# Mutating a nanobody against the antitoxin HipB

The target is the antitoxin HipB from Gammaproteobacteria: MQITSAKMLANAVRDQRKAQKITQSDTAKLVGIKQTTVSAFENMPEGTKVDTLFKLLAALDLELHVQPRNSNTETQNSNQKWNEEW

The starting nanobody, numbered sequentially rather than by an antibody scheme: QVQLVESGGGVVQAGGSLRLSCAASGSTFPIVQMAWYRQAPGNVRRLVAAINVINGIINYEDSVRGRFTISRDNAENTVSLQMNSLKPEDTAIYYCNVRILNLEILGFVDSWGQGTQVTVSS

Predicted complex (target, then binder):
């Protein structure tokens, strides 16, 4: 899934948390933050610190991949155009 | 850093029962899953049963569903596997596994026991 906004990211993280059937409180306890911090990220992500984001990703066993737009998602061979120049 | 002590393996006749136990100690990070795996000779290590410590959900491999029961006791860091109606096909080395969230690297890390032999003779 391509994510280009804070709102899209928050929605994806919330959806993954729900798919794993854990609560905001469970998530918060696992990484040592307040439940209200998890709620604030899910509802108003624009103010969330990057450090908090990575804690939430870790709690849900998620990782970020940073890619140029227009990457060829079918082959992952977008790297042939950009990674060959790198 | 996490120490796992397994017990309860042995030799049993088909149709019999065994109870495996595994105590986890020394973890400074949260345990998120406790599980049992097994490895028969010539095969890969496969999941038998797991408990998600966070939400309490239990999963069993299809061939043991209804015969094996995974549980955590009051100590919370001890996981047991009650194995009933044992079959020769259940013969394997059984490994305790705990998964922790390492908050220093923000990633899941597995710890494994030494393994305990279960042999089911017909």
């Amino acid at each position: 899934m391509q994510i280009t906004s804070a709102k899209m990211l928050a929605n994806a993280v919330r959806d993954q948390r729900k798919a794993q059937k854990i609560t905001q409180s469970d998530t918060a306890k696992l990484v040592g933050i307040k439940q209200t911090t998890v709620s604030a990220f899910e509802n108003m992500p624009e103010g969330t610190k990057v450090d908090t984001l990575f804690k939430l990703l870790a709690a849900l066993d998620l990782e970020l991949h940073v890619q140029p737009r227009n990457s060829n998602t079918e082959t992952q061979n977008s790297n042939q155009k950009w990674n060959e120049e790198w | 850093q996490v120490q796992l002590v397994e017990s309860g393996g042995g030799v049993v006749q088909a149709g019999g029962s065994l109870r495996l136990s595994c105590a986890a100690s020394g973890s400074t990070f949260p345990i998120v899953q406790m599980a049992w795996y097994r490895q028969a000779p010539g095969n890969v290590r496969r999941l038998v049963a797991a408990i998600n410590v966070i939400n309490g959900i239990i999963n069993y491999e299809d061939s043991v569903r209804g015969r094996f029961t995974i549980s955590r006791d009051n100590a919370e860091n001890t996981v047991s596997l009650q194995m009933n109606s044992l079959k020769p096909e259940d013969t394997a080395i059984y490994y305790c596994n705990v998964r922790i969230l390492n908050l220093e690297i923000l990633g899941f890390v597995d710890s494994w026991g030494q393994g305990t032999q279960v042999t089911v003779s017909s």

All structures and outcomes here are computed predictions, and none has been checked by experiment.

## I54A and L101I

What happens when two of the nanobody's hydrophobic side chains are trimmed or reshaped? In the starting design, our first template, CDR2 residue I54 touches HipB's I22 and D26, while CDR3 residue L101 lies against HipB's L30 and A58.

The mutant is predicted to bind more weakly, and its placement on HipB is uncertain. Alanine may be too short to reach I22, though the two mutations cannot be separated here.

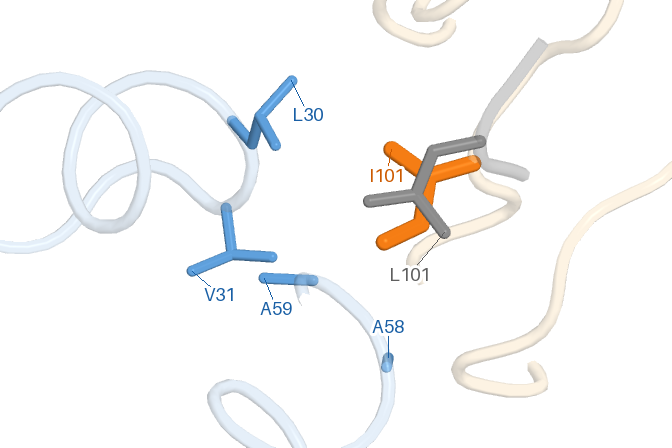
L101I beside HipB's L30, V31, A58 and A59, with the old side chain in gray, the new one in orange and target residues in blue. These views use one predicted model apiece and draw its polar contacts as dashes; the description keeps to bonds found in a majority of the models.

## I57L and L106Q

How does the nanobody take an isomer swap in CDR2 and a polar residue in CDR3? Its I57 meets HipB's K21, and its L106 rests on HipB's F54 and A58.

Predicted binding is weaker, with no reliable bound structure. Glutamine's amide is plausibly a poor match for the nonpolar F54 and A58.

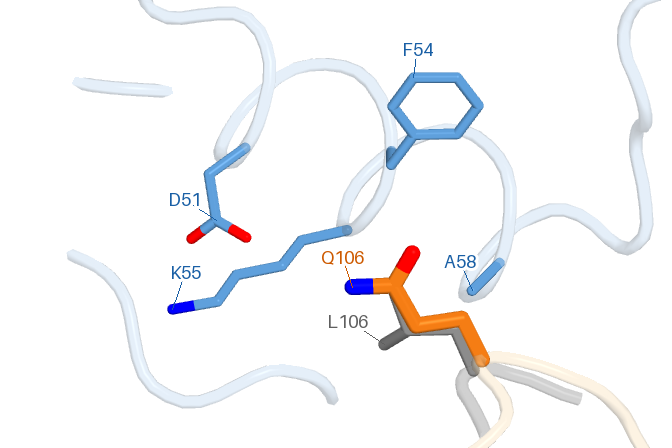
L106Q with HipB's D51, F54, K55 and A58.

## I57L and F108Y

What if I57L, next to HipB's K21, is paired with an added hydroxyl in CDR3? The nanobody's F108 leans against HipB's D61.

This mutant scores about level with the template, which stays. L57 keeps the K21 contact, Y108 keeps D61 and hydrogen-bonds to the backbone of HipB's A59, and the nanobody's I54 reaches HipB's L30. The contacts don't explain why these additions bring no gain. Since L57 is tolerated here, L106Q looks the likelier cause of the previous drop.

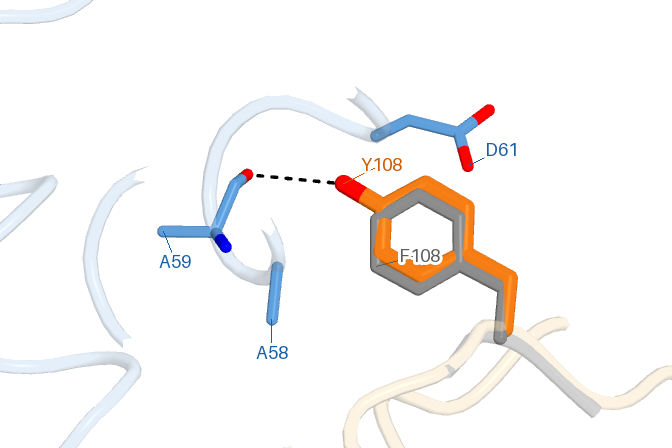
F108Y near HipB's A58, A59 and D61.

## I54V and L103R

What about a smaller residue at 54 and a charged one at 103? The nanobody's I54 sits against HipB's I22 and D26, and its CDR3 residue L103 touches HipB's V31.

The pair is expected to enhance affinity and becomes the template. V54 holds both contacts and adds HipB's L30. R103 still touches V31 and hydrogen-bonds to the backbone of HipB's K29 and L30. Elsewhere, the nanobody's L106 gains HipB's K55, while its V32 slips away from L30.

Arginine may suit this spot because its stem covers V31 while its tip reaches carbonyls near the end of a helix. Either mutation could be contributing, however.

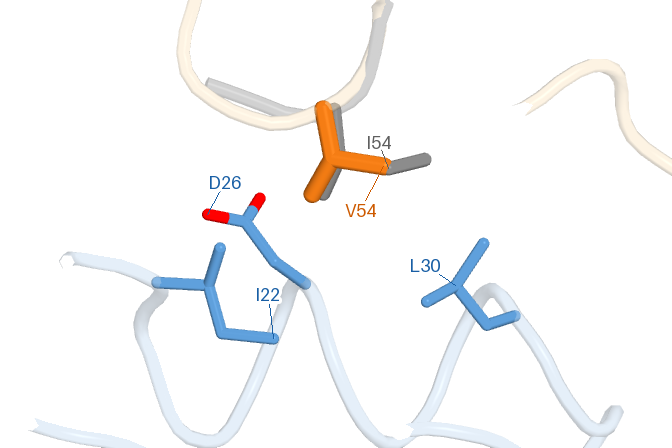
I54V with HipB's I22, D26 and L30.

## L101W and L106I

How do two CDR3 leucines respond to different hydrophobic shapes? In this template, L101 contacts HipB's V31, and L106 spans HipB's F54, K55 and A58.

Predicted binding is much weaker, and no dependable complex emerges. Tryptophan may be too bulky at 101, or isoleucine's branch near the backbone may sit badly at 106.

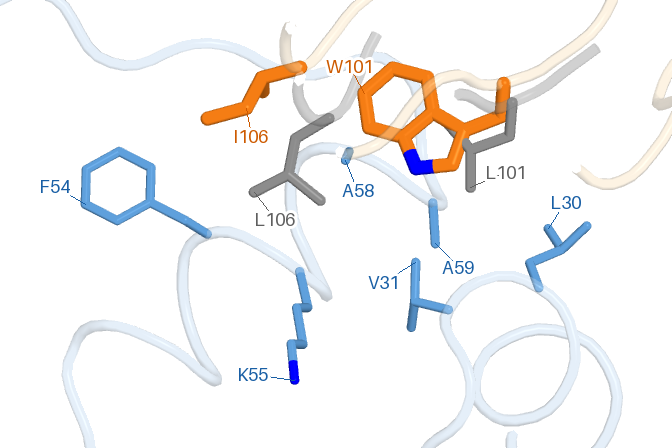
L101W and L106I laid onto the template's pose, with HipB's L30, V31, F54, K55, A58 and A59.

## L106W and F108R

What do a large ring at 106 and a positive charge at 108 do? The nanobody's L106 covers HipB's F54, K55 and A58, and its F108 touches HipB's D61.

Predicted affinity is essentially unchanged, so the template stands. W106 retains K55 and A58 but trades F54 for HipB's V31. R108 lies along D61 and hydrogen-bonds to the backbone of HipB's A59, as tyrosine did. Both positions appear to have room for large side chains.

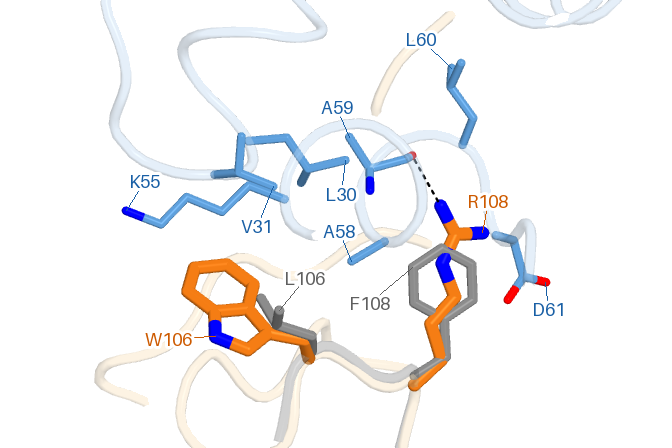
L106W and F108R among HipB's L30, V31, K55, A58, A59, L60 and D61.

## I57T and F108I

How do threonine and isoleucine fare at these two sites? The nanobody's I57 touches HipB's K21, and its F108 lies against HipB's D61.

The mutant scores far below the template and has no trustworthy docking position. Threonine offers less nonpolar surface to K21, and isoleucine lacks the reach and flat group that phenylalanine, tyrosine and arginine share. Either could matter.

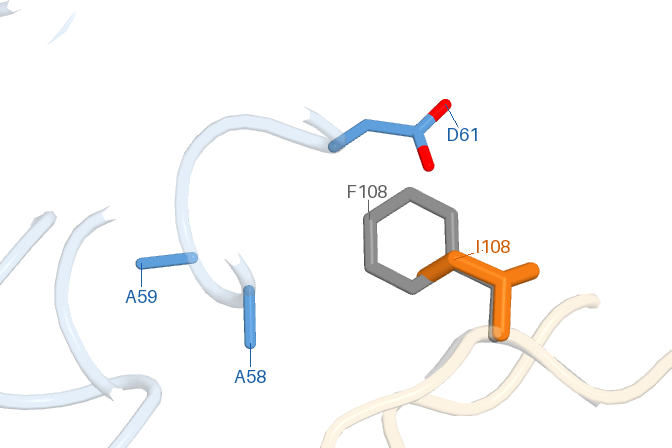
F108I beside HipB's A58, A59 and D61.

## R103L and G107E

What follows from restoring leucine at 103 and adding an acid to CDR3? The nanobody's R103 bonds to the backbone of HipB's K29 and L30 and touches V31. Its G107 has no steady partner.

These mutations are expected to reduce affinity sharply, and the binding mode is unresolved. Leucine cannot make arginine's hydrogen bonds. Glutamate may add a cost of its own, perhaps through repulsion from HipB's D61.

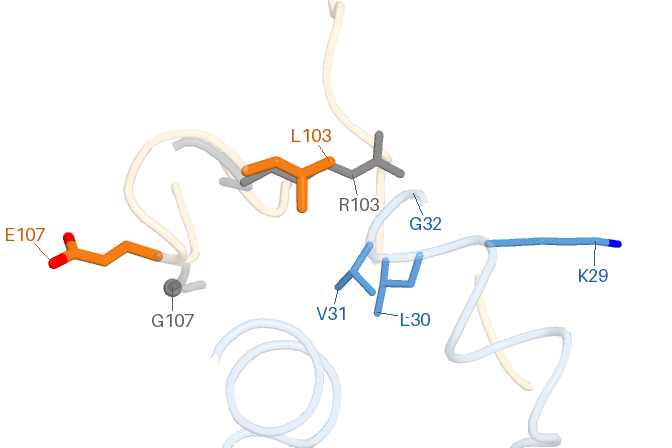
R103L and G107E, with HipB's K29, L30, V31 and G32.

## L101F and F108I

What if leucine becomes aromatic at 101 while 108 gives up its ring? The nanobody's L101 touches HipB's V31, and its F108 meets HipB's D61.

The mutant is predicted to bind much more weakly, without a convincing pose. F108I has now appeared in two steep drops, which makes it a suspect, but a ring at 101 may also crowd the interface.

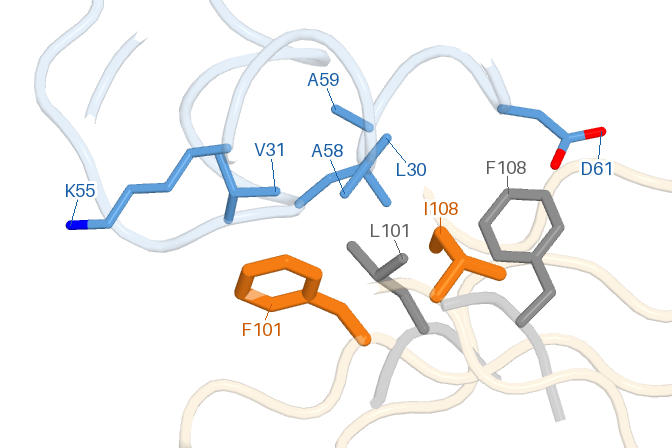
L101F and F108I with HipB's L30, V31, K55, A58, A59 and D61.

## P30M and V54K

How do longer, flexible side chains behave in CDR1 and CDR2? The nanobody's P30 rests on HipB's L30, and its V54 sits among HipB's I22, D26 and L30.

Predicted binding falls a long way, and the model cannot place the nanobody with confidence. Lysine could in principle pair with D26, but its charge may end up against I22 and L30 instead. Losing proline could also loosen CDR1.

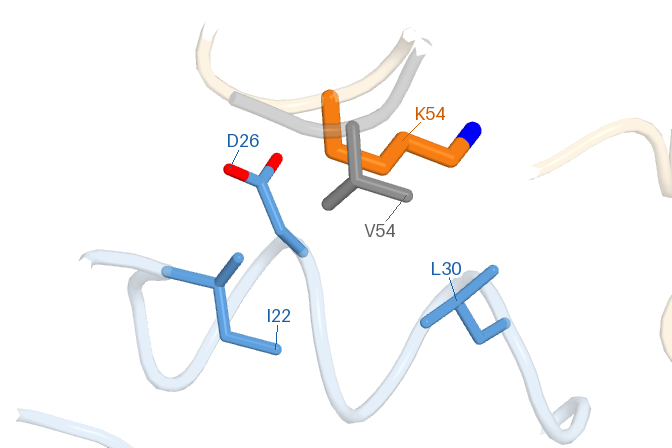
V54K near HipB's I22, D26 and L30.

## I57M and L101P

What do methionine in CDR2 and proline in CDR3 bring? The nanobody's I57 contacts HipB's K21, and its L101 contacts HipB's V31.

This pair scores well below the template, with no clear bound arrangement. Proline removes a backbone NH and restricts the loop, so it may distort CDR3. Methionine's share is unknown.

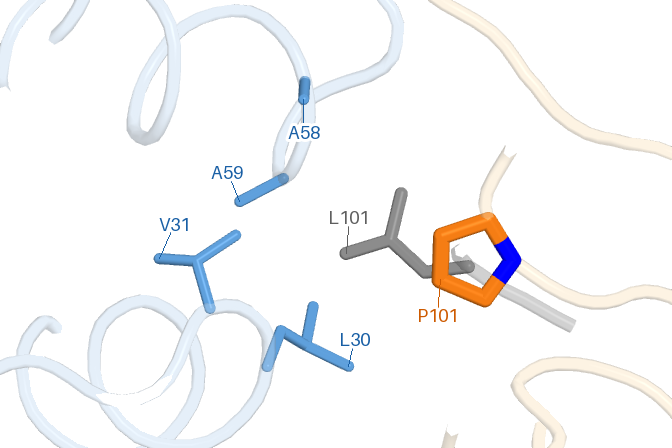
L101P laid onto the template's pose, with HipB's L30, V31, A58 and A59.

## V32W and F108Y

What happens when CDR1 gains a tryptophan and 108 a hydroxyl? The nanobody's V32 only grazes HipB's L30, while its F108 lies against HipB's D61.

The mutant is predicted to bind more tightly and takes over as the template. W32 reaches HipB's Q20, I22 and L30. Y108 touches HipB's A59 and D61 and hydrogen-bonds to the A59 backbone. The nanobody's R99 also forms a salt bridge with D61, although its V54 loses L30.

Tryptophan probably fills space that valine left empty. F108Y brought no gain alongside I57L, which points toward W32, but that was on a different template.

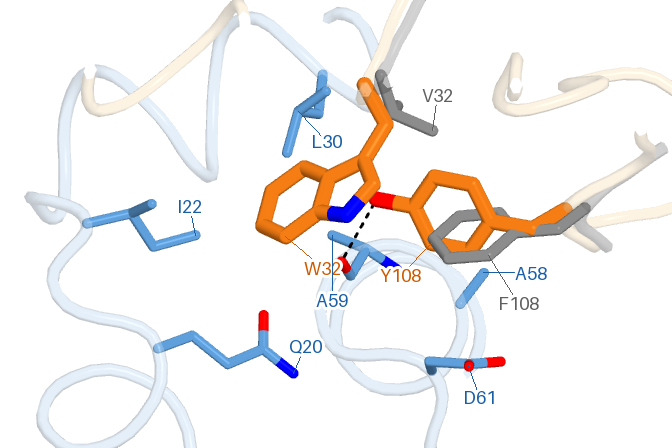
V32W and F108Y with HipB's Q20, I22, L30, A58, A59 and D61.

## V54I and R103L

With W32 and Y108 in place, what does returning 54 and 103 to their starting residues do? V54 touches HipB's I22 and D26, while R103 touches HipB's V31 and bonds to the K29 and L30 backbone.

Predicted binding is far weaker. I54 keeps both contacts and L103 keeps V31, but the backbone hydrogen bonds vanish. The nanobody's R99 also loses its salt bridge, and Y108 no longer nestles against HipB's A59. This suggests that R103 helps anchor the whole CDR3 loop, though an effect of I54 cannot be excluded.

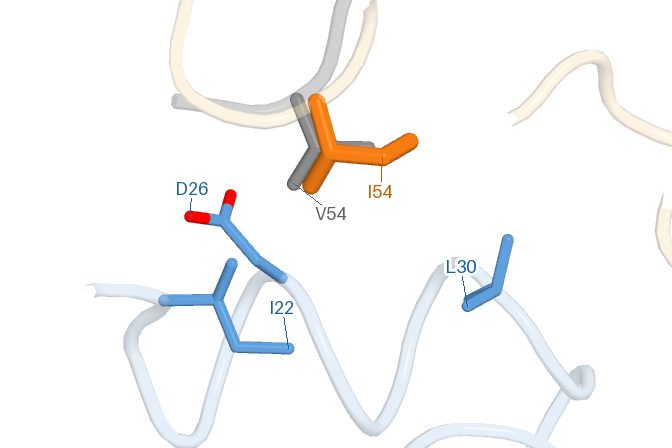
V54I beside HipB's I22, D26 and L30.

## F29D and L101I

What about an acid in CDR1 together with isoleucine at 101? The nanobody's F29 makes no lasting contact with HipB, and its L101 now lies against HipB's L30 and A58.

Affinity is expected to drop steeply, and the complex is poorly defined. Phenylalanine at this position often tucks into the nanobody's own core, so aspartate might unsettle CDR1. This mutant alone cannot rule out I101.

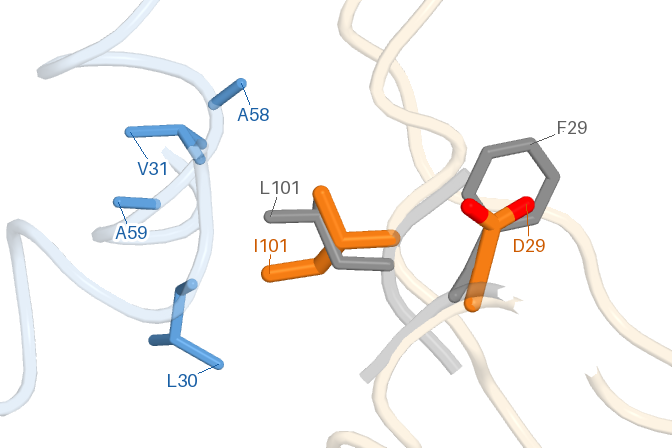
F29D and L101I, with HipB's L30, V31, A58 and A59.

## R99P and L101F

How does CDR3 respond to proline at 99 and phenylalanine at 101? R99 forms the salt bridge with HipB's D61, and L101 touches HipB's L30 and A58.

The mutant scores far below the template and yields no credible pose. Proline cannot form the salt bridge and may bend the loop's base, while phenylalanine may again be too large.

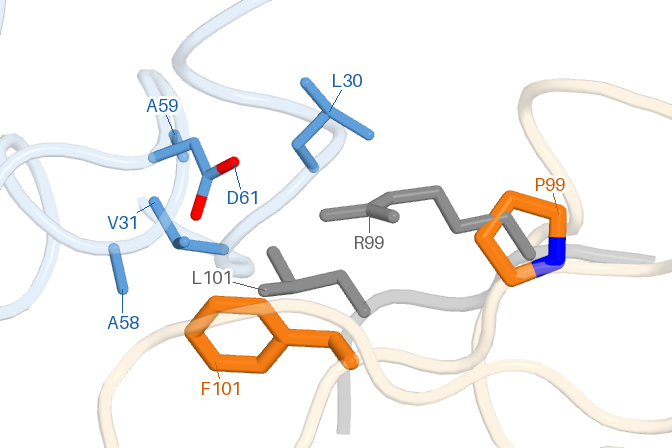
R99P and L101F laid onto the template's pose, with HipB's L30, V31, A58, A59 and D61.

## L101I and G107R

What does isoleucine at 101 do in the company of arginine at 107? The nanobody's L101 sits against HipB's L30 and A58, and its G107 just brushes A58.

Predicted binding is stronger, and both mutations are kept. I101 touches the same two residues, and R107 has no steady partner, so the contacts don't explain the gain. Isoleucine evidently can fit here, which shifts suspicion for its earlier losses toward I54A and F29D.

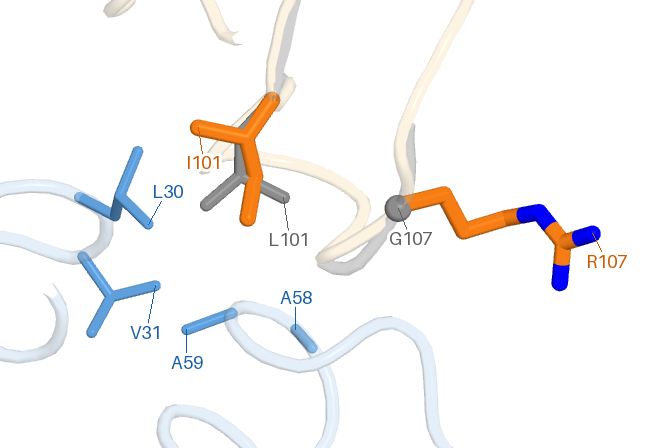
L101I and G107R, with HipB's L30, V31, A58 and A59.

## What HipB wants from a binder

The best design carries V32W, I54V, L101I, L103R, G107R and F108Y. It has a confidently modelled interface and is predicted to bind far more tightly than the starting nanobody.

Its sequence is: QVQLVESGGGVVQAGGSLRLSCAASGSTFPIWQMAWYRQAPGNVRRLVAAINVVNGIINYEDSVRGRFTISRDNAENTVSLQMNSLKPEDTAIYYCNVRIINREILRYVDSWGQGTQVTVSS

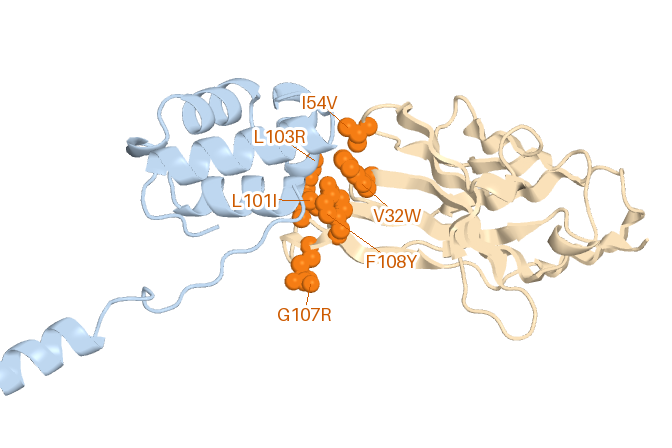
The whole final complex, with HipB in pale blue, the nanobody in pale orange and the changed side chains as orange spheres.

The predictions favor nonpolar cover over HipB's I22, L30, V31, F54 and A58. On the nanobody, that means proline at 30, a large ring at 32, valine at 54, leucine or isoleucine at 101, and leucine at 106, where tryptophan also seems tolerated. Isoleucine or leucine at 57 suits HipB's K21.

Around this patch, the favored designs bond to HipB's backbone: N55 to Q20, R103 to K29 and L30, and Y108 to A59. Arginine is also worth keeping at 99, where it can pair with HipB's D61, and at 107, though its role there is unclear.

Because mutations came in pairs, the warnings are tentative. The predictions disfavor returning to leucine at 103, rings at 101, proline at 99 or 101, isoleucine at 108, alanine or lysine at 54, glutamine at 106, and acids at 29 or 107.